Changing an antibody Fv against HypC

The target is the hydrogenase assembly protein HypC.

Target sequence: MCLGIPGKVIELFEVNGMKMAKIDFSGVVKEACMEYLPEIKVGDYTLIHVGFGLSILDEKEALETMQLLNQIAAME

Starting Fv, with VH and VL each numbered sequentially: VH: EVQLVQSGAEVKKPGESLKISCKGSGYTFTDYFMGWVRQMPGKGLEWMGVILTFPDFIRYSPSFQGQVTISADKSISTAYLQWSSLKASDTAMYYCARLGDDDGSGLLTYVPDVWGKGTTVTVSS VL: QSVLTQPPSASGTPGQRVTISCSGSSSLFGGDSVYWYQQLPGTAPKLFIYRNNKRPSGVPDRFSGSKSGTSASLAISGLRSEDEADYYCAAFDRSQFATVFGTGTKVTVL

The predicted pose of the binder on its target:
């Protein structure tokens, strides 16, 4: 089971009624759909799968997840 | 290799139900959208809708909302297109298509990258 | 209403260059890439150009794409009889979460 990559919400907006976000992945900004996370706020961290935010993490959880992902990447 | 295998040709009468299938292989089914495209005889390509099975996400083109049902069974990597009551105007070729990953621009972009061979549906009395 | 407009037909003799236009609204072309599909008679469409001007492996280099503003173009240089097909542009409409196809252009080799 692949871990999602956490990113920080830096902007929220709508496209024709669909909730969207700009997500910062350590300086790389990507759009994501927030259809599953209506309660998401700017500054929240979220896990993204196929362009969708699936869960909201607090800052501590996000940093721990990012540390685990960095360790996995360094192994190969 | 990525393959989309569609169910065989169908000849039906108006009012009958139908469910056609599209089985994906050679990739992780839950990591990609699957789209459905109609092509009426001698006409262009029409977008019908899209499904993602994790998370559950479905969007229909307005012209097809309420006219068809898109569904999937991720345990067998199969998407479905279904009519409860066929009309003669449903006579067409129906393609499934896997939608590619985003294009690396930072914007969402999901367009067909692999197509099934199509299922011909003929509805006549 | 999102529409990608193409000429209904284009033709040329073997060896000539044929260009197919695709016009869209700024809402489609202002943020998204354009894609092109070839559909040979009786077959499924095949991706020929992605991200405006890139070719998948196996697509001949005589096919090229470009995009400028609200317009995109597919060019076929050195036209061959096997290029006789329907060609569709496409883009992703984020507001509908949908692929939008062009109206299609039938290319005839004379």
């Amino acid at each position: 089971m692949c871990l999602g990559i956490p990113g920080k919400v830096i902007e929220l907006f709508e496209v024709n009624g669909m909730k969207m976000a700009k997500i910062d992945f350590s300086g790389v900004v990507k759009e994501a759909c927030m259809e599953y996370l209506p309660e998401i706020k700017v500054g929240d961290y979220t896990l993204i799968h196929v362009g969708f935010g699936l869960s909201i993490l607090d800052e501590k959880e996000a940093l721990e997840t990012m540390q685990l992902l960095n360790q996995i990447a360094a192994m190969e | 290799e990525v393959q989309l295998v569609q169910s065989g040709a169908e000849v039906k009468k108006p009012g009958e139900s139908l469910k056609i299938s599209c089985k994906g292989s050679g990739y992780t089914f839950t990591d990609y959208f699957m789209g459905w495209v109609r092509q009426m005889p001698g006409k262009g390509l029409e977008w019908m809708g899209v499904i993602l099975t994790f998370p559950d996400f479905i969007r229909y083109s307005p012209s097809f909302q309420g006219q068809v049902t898109i569904s999937a069974d991720k345990s067998i990597s199969t998407a479905y297109l279904q009519w409860s009551s066929l009309k003669a105007s449903d006579t067409a070729m129906y393609y499934c298509a896997r939608l590619g990953d985003d294009d690396g621009s930072g914007l969402l972009t999901y367009v067909p990258d692999v197509w099934g061979k199509g299922t011909t549906v003929t509805v006549s009395s | 209403q999102s529409v990608l407009t193409q000429p209904p037909s284009a033709s040329g003799t073997p060896g000539q260059r044929v260009t197919i236009s695709c016009s869209g609204s700024s809402s489609l072309f202002g943020g998204d890439s354009v894609y092109w599909y070839q559909q040979l008679p009786g077959t499924a469409p095949k991706l020929f150009i992605y991200r405006n001007n890139k070719r998948p492996s196996g697509v001949p280099d005589r096919f090229s794409g470009s995009k400028s503003g609200t317009s995109a173009s597919l060019a076929i240089s050195g036209l061959r009889s096997e290029d006789e097909a329907d060609y569709y542009c496409a883009a992703f409409d984020r507001s509908q979460f949908a692929t939008v196809f062009g109206t299609g252009t039938k290319v005839t080799v004379l």

All structures and binding effects described here are computed, and none has been measured.

Round 1 pairs VH P55I with VL P56A. The predicted verdict is strongly destabilizing for binding. In the starting design, VH P55 in CDR-H2 rests against target Y36, F52 and L54, while VL P56 in CDR-L2 has no lasting contact. The variant cannot be placed reliably on the target, so its contacts are unknown. The VH change is the likelier culprit, but this round cannot separate the two. The starting design remains the running best.

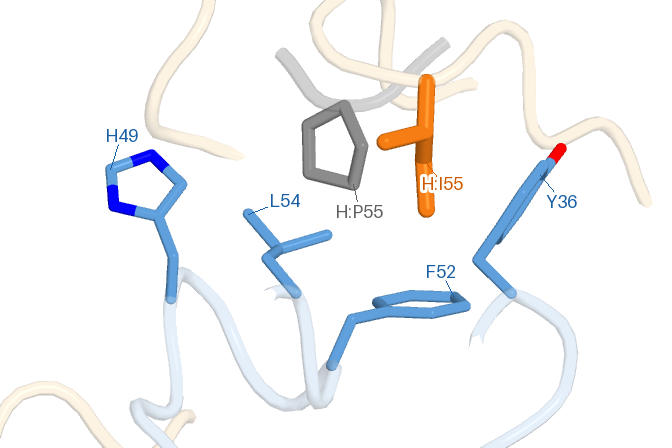
VH P55I beside target Y36, H49, F52 and L54, with the old side chain gray, the new one orange and target residues blue. Only one of the repeated predictions is pictured each time, with dashes for its possible hydrogen bonds; the text follows the consensus of the predictions, so the two can differ.

Round 2 tries VH P55I/D101E. Following these changes, predicted binding is reduced. VH D101 in CDR-H3 has no consistent target partner, and glutamate keeps its charge while adding one methylene. Isoleucine again replaces the compact proline ring that lay against a hydrophobic patch. No dependable binding arrangement emerges, and both changes are dropped.

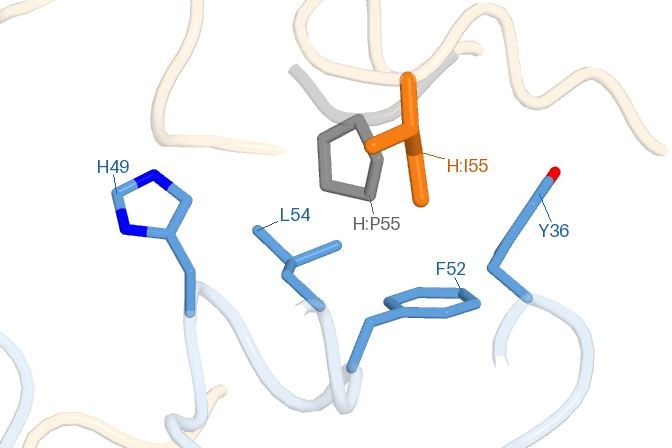
VH P55I with target Y36, H49, F52 and L54.

In round 3, if the binder undergoes VH D101E alone, its complex is predicted to form far less readily. The aspartate had no regular contact to lose, and the variant's placement is too uncertain to interpret, so contacts do not explain this result. Even a chemically conservative change can move a prediction a long way.

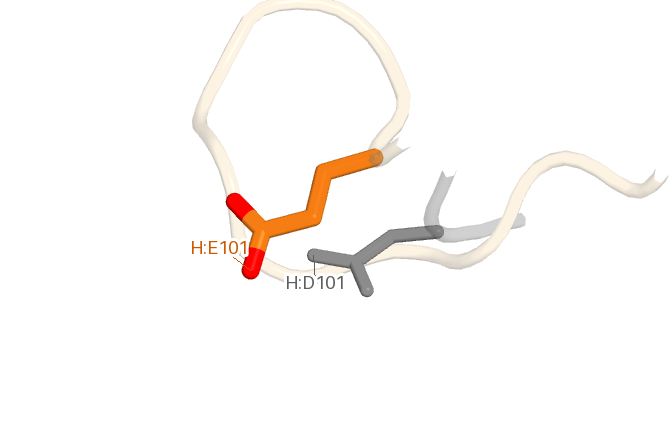
VH D101E laid onto the earlier design's pose, with no target residue near enough to draw.

Round 4, VH F54L/D101E, is expected to weaken binding greatly. VH F54 in CDR-H2 lies against target H49 and L54 and makes a backbone hydrogen bond to that histidine. The variant has no trustworthy pose for comparison. Because VH D101E already causes a large loss by itself, this round says little about the value of the aromatic ring.

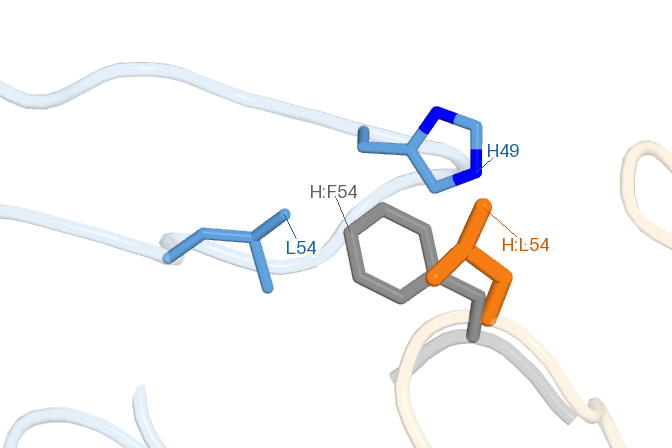
VH F54L overlaid on the earlier design's pose, beside target H49 and L54.

Round 5 isolates VH P55I. This variant loses much of its predicted affinity. The fit against target Y36, F52 and L54 gives way to an uncertain placement, this time with no second change to blame. Isoleucine is hydrophobic, but it branches close to the backbone and lacks proline's constraining ring. Proline may therefore matter for shaping CDR-H2 as well as for filling this patch.

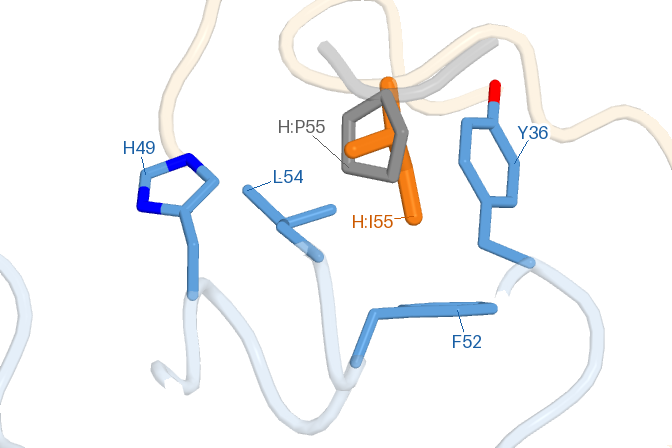
VH P55I overlaid on the earlier design's pose, with target Y36, H49, F52 and L54.

Round 6 makes two CDR-H2 changes, VH L52K/R59Y. The computed verdict is a large destabilization of binding. VH L52 sat against target V50 and F52, while VH R59 only grazed target E35, and the variant finds no convincing position. Putting a charged lysine against nonpolar side chains is plausibly costly, though removing a positive charge near the glutamate could also contribute. The starting design is still the running best.

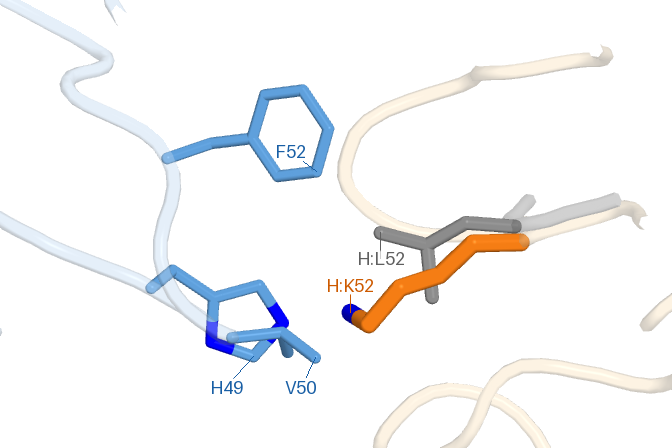
VH L52K laid onto the earlier design's pose, near target H49, V50 and F52.

Round 7 introduces VH V111Y in CDR-H3. Following this change, predicted binding is greatly enhanced. Neither valine nor tyrosine holds a steady contact with the target, and the differences appear elsewhere. VH F57 gains packing against target Y36, and VH L108 trades packing against target E31 for G51. The larger side chain may support the loop in a more suitable shape, although that is only an inference. This variant becomes the running best.

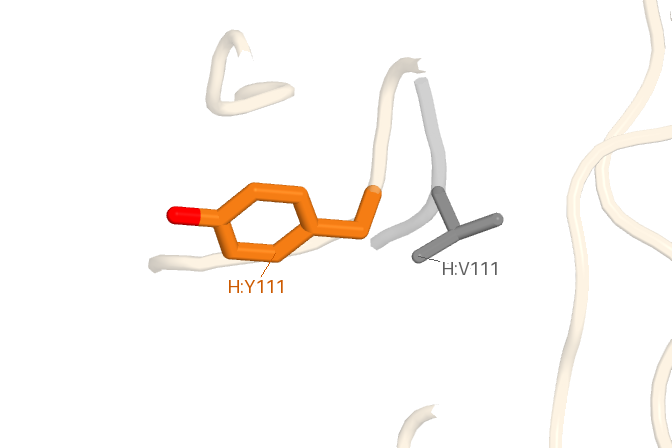
VH V111Y, with no target residue close enough to show.

In round 8, if the running best takes on VH Y110K/VL F97E, the modelled complex forms far less readily. VH Y110 in CDR-H3 leaned on target V50 and hydrogen-bonded to its backbone, whereas lysine hardly reaches it. VL F97 in CDR-L3 covered target M18 and F52, whereas glutamate lies against target V15. The hydrogen bonds from VH G106 and L108 to target E31 also disappear, as does VH F57's packing on target Y36. Both changes put charge where a ring met nonpolar surface, so either could be responsible. Neither is kept.

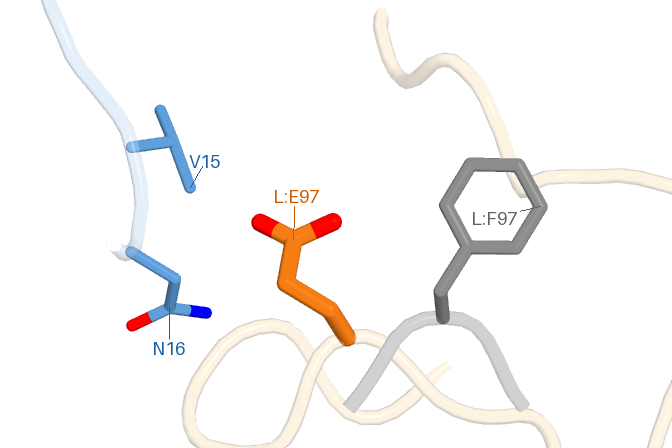
VL F97E with target V15 and N16, the old binder laid onto the new pose.

Round 9, VH D103P in CDR-H3, is expected to leave binding about as it is. The aspartate only brushes target K30, while the proline variant makes a backbone hydrogen bond to it. The new bond brings no clear benefit, perhaps because it comes at the price of a negative charge near the lysine. The running best keeps its aspartate.

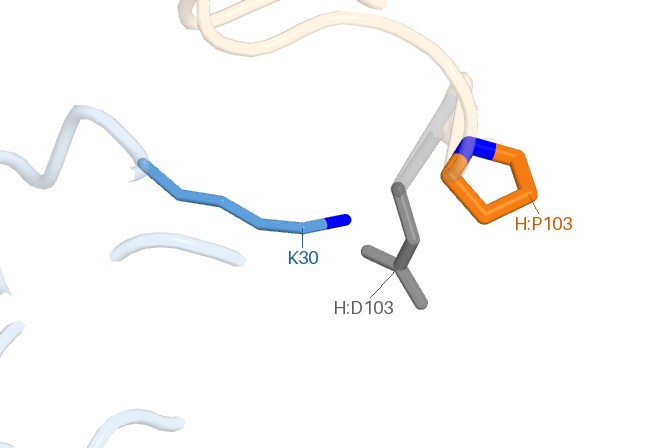
VH D103P next to target K30.

Round 10 tests VH F54L on the running best. The variant roughly keeps its predicted affinity. Leucine preserves both the backbone hydrogen bond and the packing with target H49, but gives up the contact with target L54. In this background, a smaller hydrophobic side chain seems sufficient. With no clear gain, the change is not carried forward.

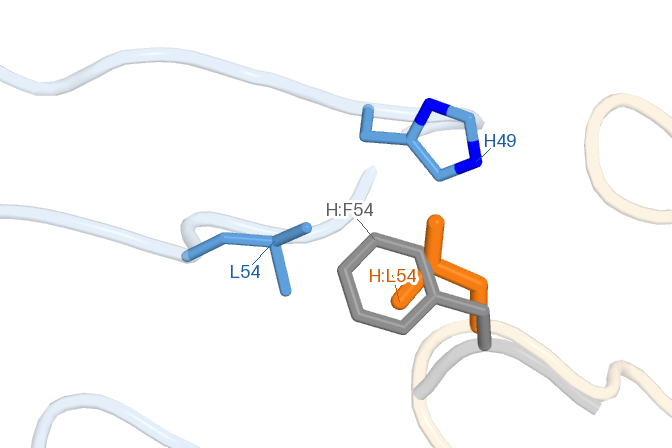
VH F54L beside target H49 and L54.

Round 11 is VH Y110V, and the predicted verdict is strongly destabilizing. Valine retains neither the packing nor the hydrogen bond that tyrosine made with target V50. Packing is also lost between VH F57 and target Y36, VH L108 and target G51, and VL F97 and target M18. With both valine and lysine failing to replace its contacts, tyrosine's combination of reach, ring and hydroxyl appears to anchor this region. It stays in place.

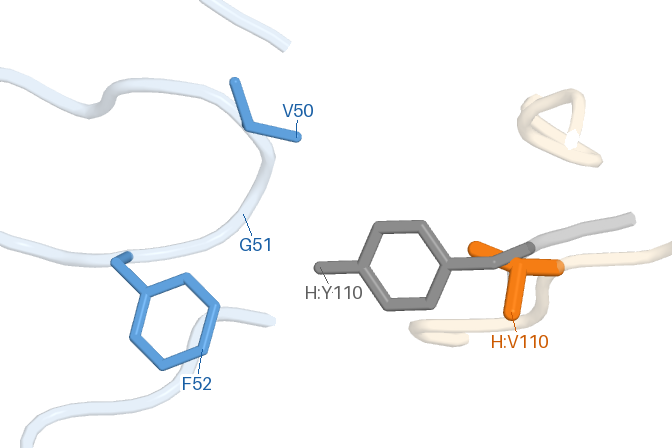
VH Y110V with target V50, G51 and F52.

Round 12 tries VH D103V. Following this change, computed binding is essentially unaltered. As with proline, a glancing contact with target K30 becomes a backbone hydrogen bond. Three quite different side chains now give similar results, which suggests a tolerant position where the main chain can supply the contact. The running best is unchanged.

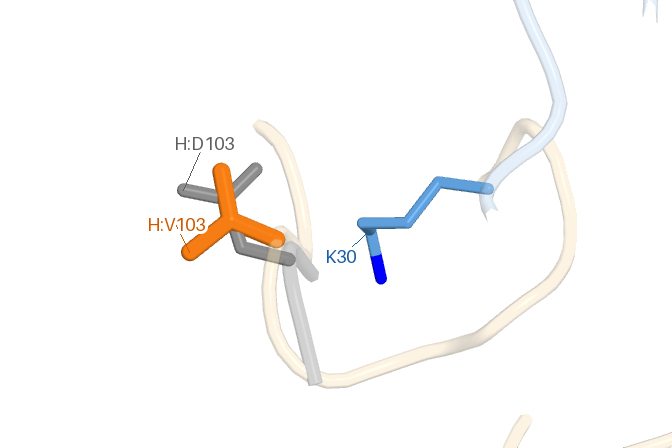
VH D103V next to target K30.

In round 13, if the binder undergoes VH F57V in CDR-H2, its complex is expected to form less readily. Phenylalanine spanned target M18, Y36 and F52, but valine reaches only Y36. Nearby, VH L52 loses target V50, VH P55 loses target F52, and VH F54 loses its hydrogen bond to target H49. New packing of VH F54 on target V50 and VL S95 on target N16 does not make up the difference. The broad ring probably helps seat the whole loop, and it is retained.

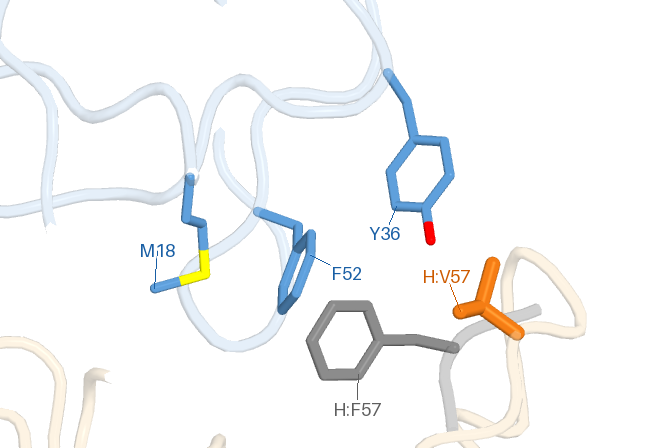
VH F57V among target M18, Y36 and F52.

Round 14, VL F97L, is expected to weaken binding sharply. Leucine still meets target M18 but loses the contact that phenylalanine made with target F52. This suggests that ring-against-ring packing, or simply the longer reach, matters here. The same substitution was tolerated at VH 54, so its cost depends on the surroundings. VL F97 stays.

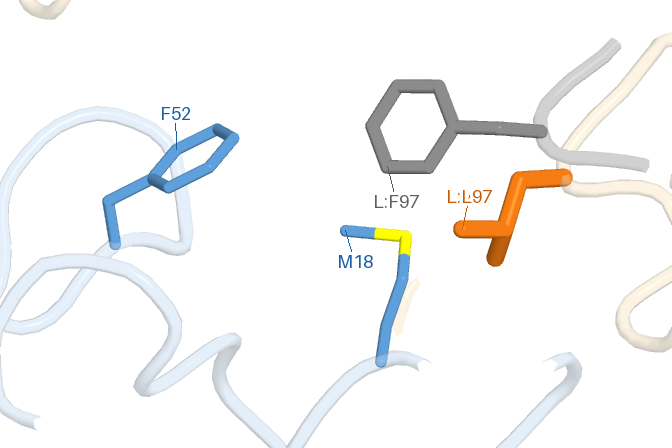
VL F97L beside target M18 and F52.

Round 15 combines VH F33L/D101E. The variant gains predicted affinity. VH F33 in CDR-H1 lay against target V50 and F52, whereas leucine only skims V50. At VH 101, either acid makes just marginal contact with target V50 and G51. Elsewhere, VH R59 gains a salt bridge with target E35, so a small resettling of the interface may outweigh the lost packing. Neither change can take the credit alone, and the poor showing of VH D101E in round 3 suggests that its effect depends on context. Both join VH V111Y in the running best.

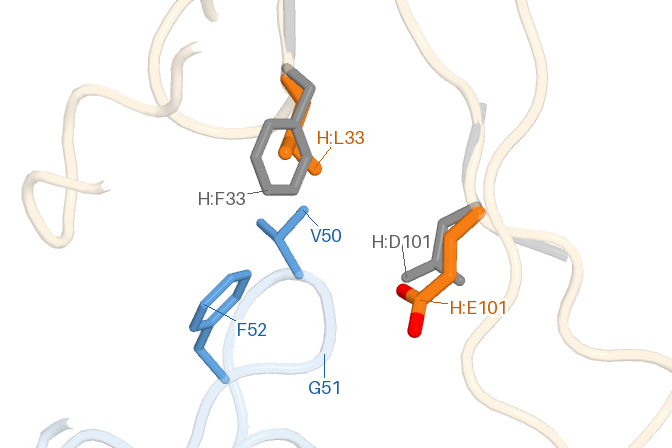
VH F33L/D101E with target V50, G51 and F52.

Round 16 is VH L107N in CDR-H3, and the modelled verdict is neutral for binding. Leucine and asparagine both lie against target E31. Since that partner is charged, a hydrophobic side chain may have little advantage over a polar one of similar size. The change is not adopted.

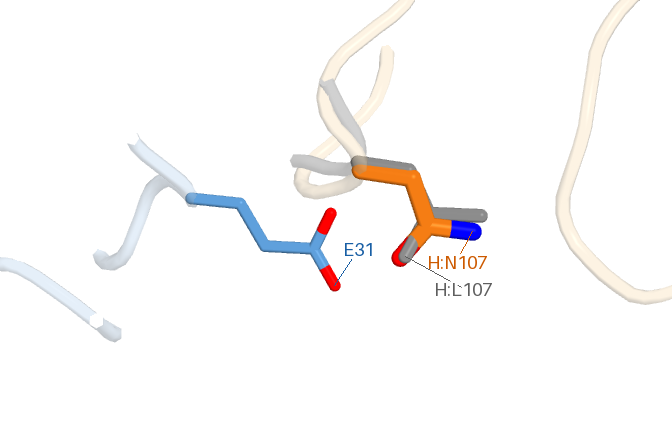
VH L107N beside target E31.

Round 17 tries VH M34I/L107N. Following these changes, predicted binding is much the same. VH 34 in CDR-H1 has no persistent target contact as either methionine or isoleucine, and VH 107 keeps its contact with target E31. The backbone hydrogen bond from VH F54 to target H49 is lost, along with a salt bridge that the running best makes between VH D103 and target K30. Neither link seems decisive here, and the running best stands.

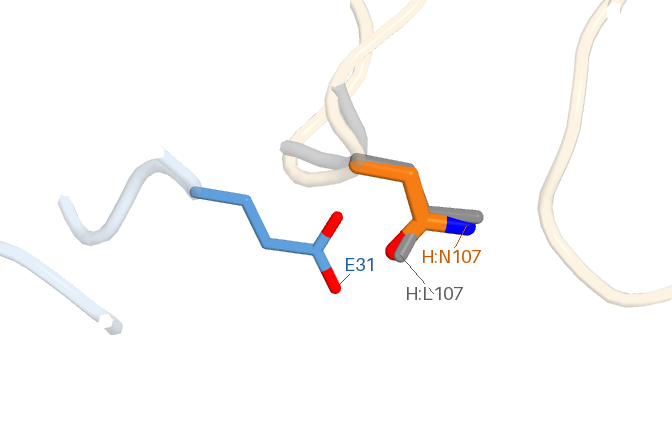
VH L107N shown with target E31.

In round 18, if the binder undergoes the reversions VH E101D/Y111V, its complex is predicted to form far less readily. VH E101 only grazed target V50 and G51, and VH Y111 had no regular contact, yet the variant can no longer be placed with confidence. What remains is the starting design plus VH F33L, so that change is not enough by itself. The result fits an indirect role for VH Y111, although the two reversions are not separated. Both are discarded.

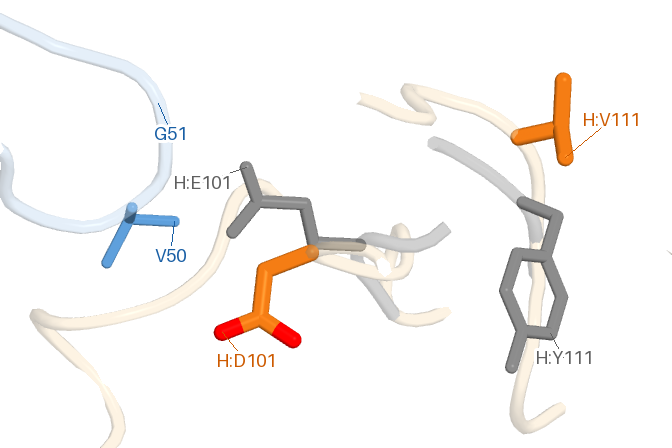
VH E101D/Y111V with target V50 and G51.

The best design overall is the one from round 15, carrying VH F33L/D101E/V111Y and an unchanged VL. It is predicted to bind far better than the start, and its interface is modelled with moderate confidence.

Final sequence: VH: EVQLVQSGAEVKKPGESLKISCKGSGYTFTDYLMGWVRQMPGKGLEWMGVILTFPDFIRYSPSFQGQVTISADKSISTAYLQWSSLKASDTAMYYCARLGEDDGSGLLTYYPDVWGKGTTVTVSS VL: QSVLTQPPSASGTPGQRVTISCSGSSSLFGGDSVYWYQQLPGTAPKLFIYRNNKRPSGVPDRFSGSKSGTSASLAISGLRSEDEADYYCAAFDRSQFATVFGTGTKVTVL

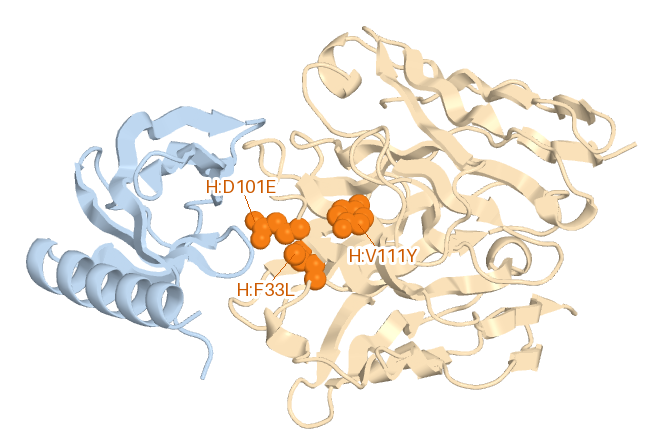
The whole final complex, with the target pale blue, the binder pale orange and the side chains that differ from the start as orange spheres.

The predictions favor a binder that covers the largely hydrophobic surface formed by target M18, Y36, V50 and F52 with well-fitted rings. Single changes give the clearest support to tyrosine at VH 110 for target V50 and its backbone, phenylalanine at VL 97 for target M18 and F52, and proline at VH 55 and phenylalanine at VH 57 for target Y36 and F52. Leucine at VH 52 also suits this surface, though it was changed only as part of a pair. Away from direct contact, tyrosine is strongly favored over valine at VH 111, and in its presence VH L33 and E101 are favored together.

Around this core, the final model has salt bridges from VH R59, VH D103 and VL R94 to target E35, K30 and E31 respectively, plus backbone hydrogen bonds to target N16, E31, Y36 and H49. Their individual worth is mostly untested. VH 54, 103 and 107 offer room for variation, tolerating the substitutions tried once VH Y111 is present. The predictions argue against swapping the core rings for aliphatic side chains and, on the evidence of paired changes, against placing charges on the hydrophobic surface.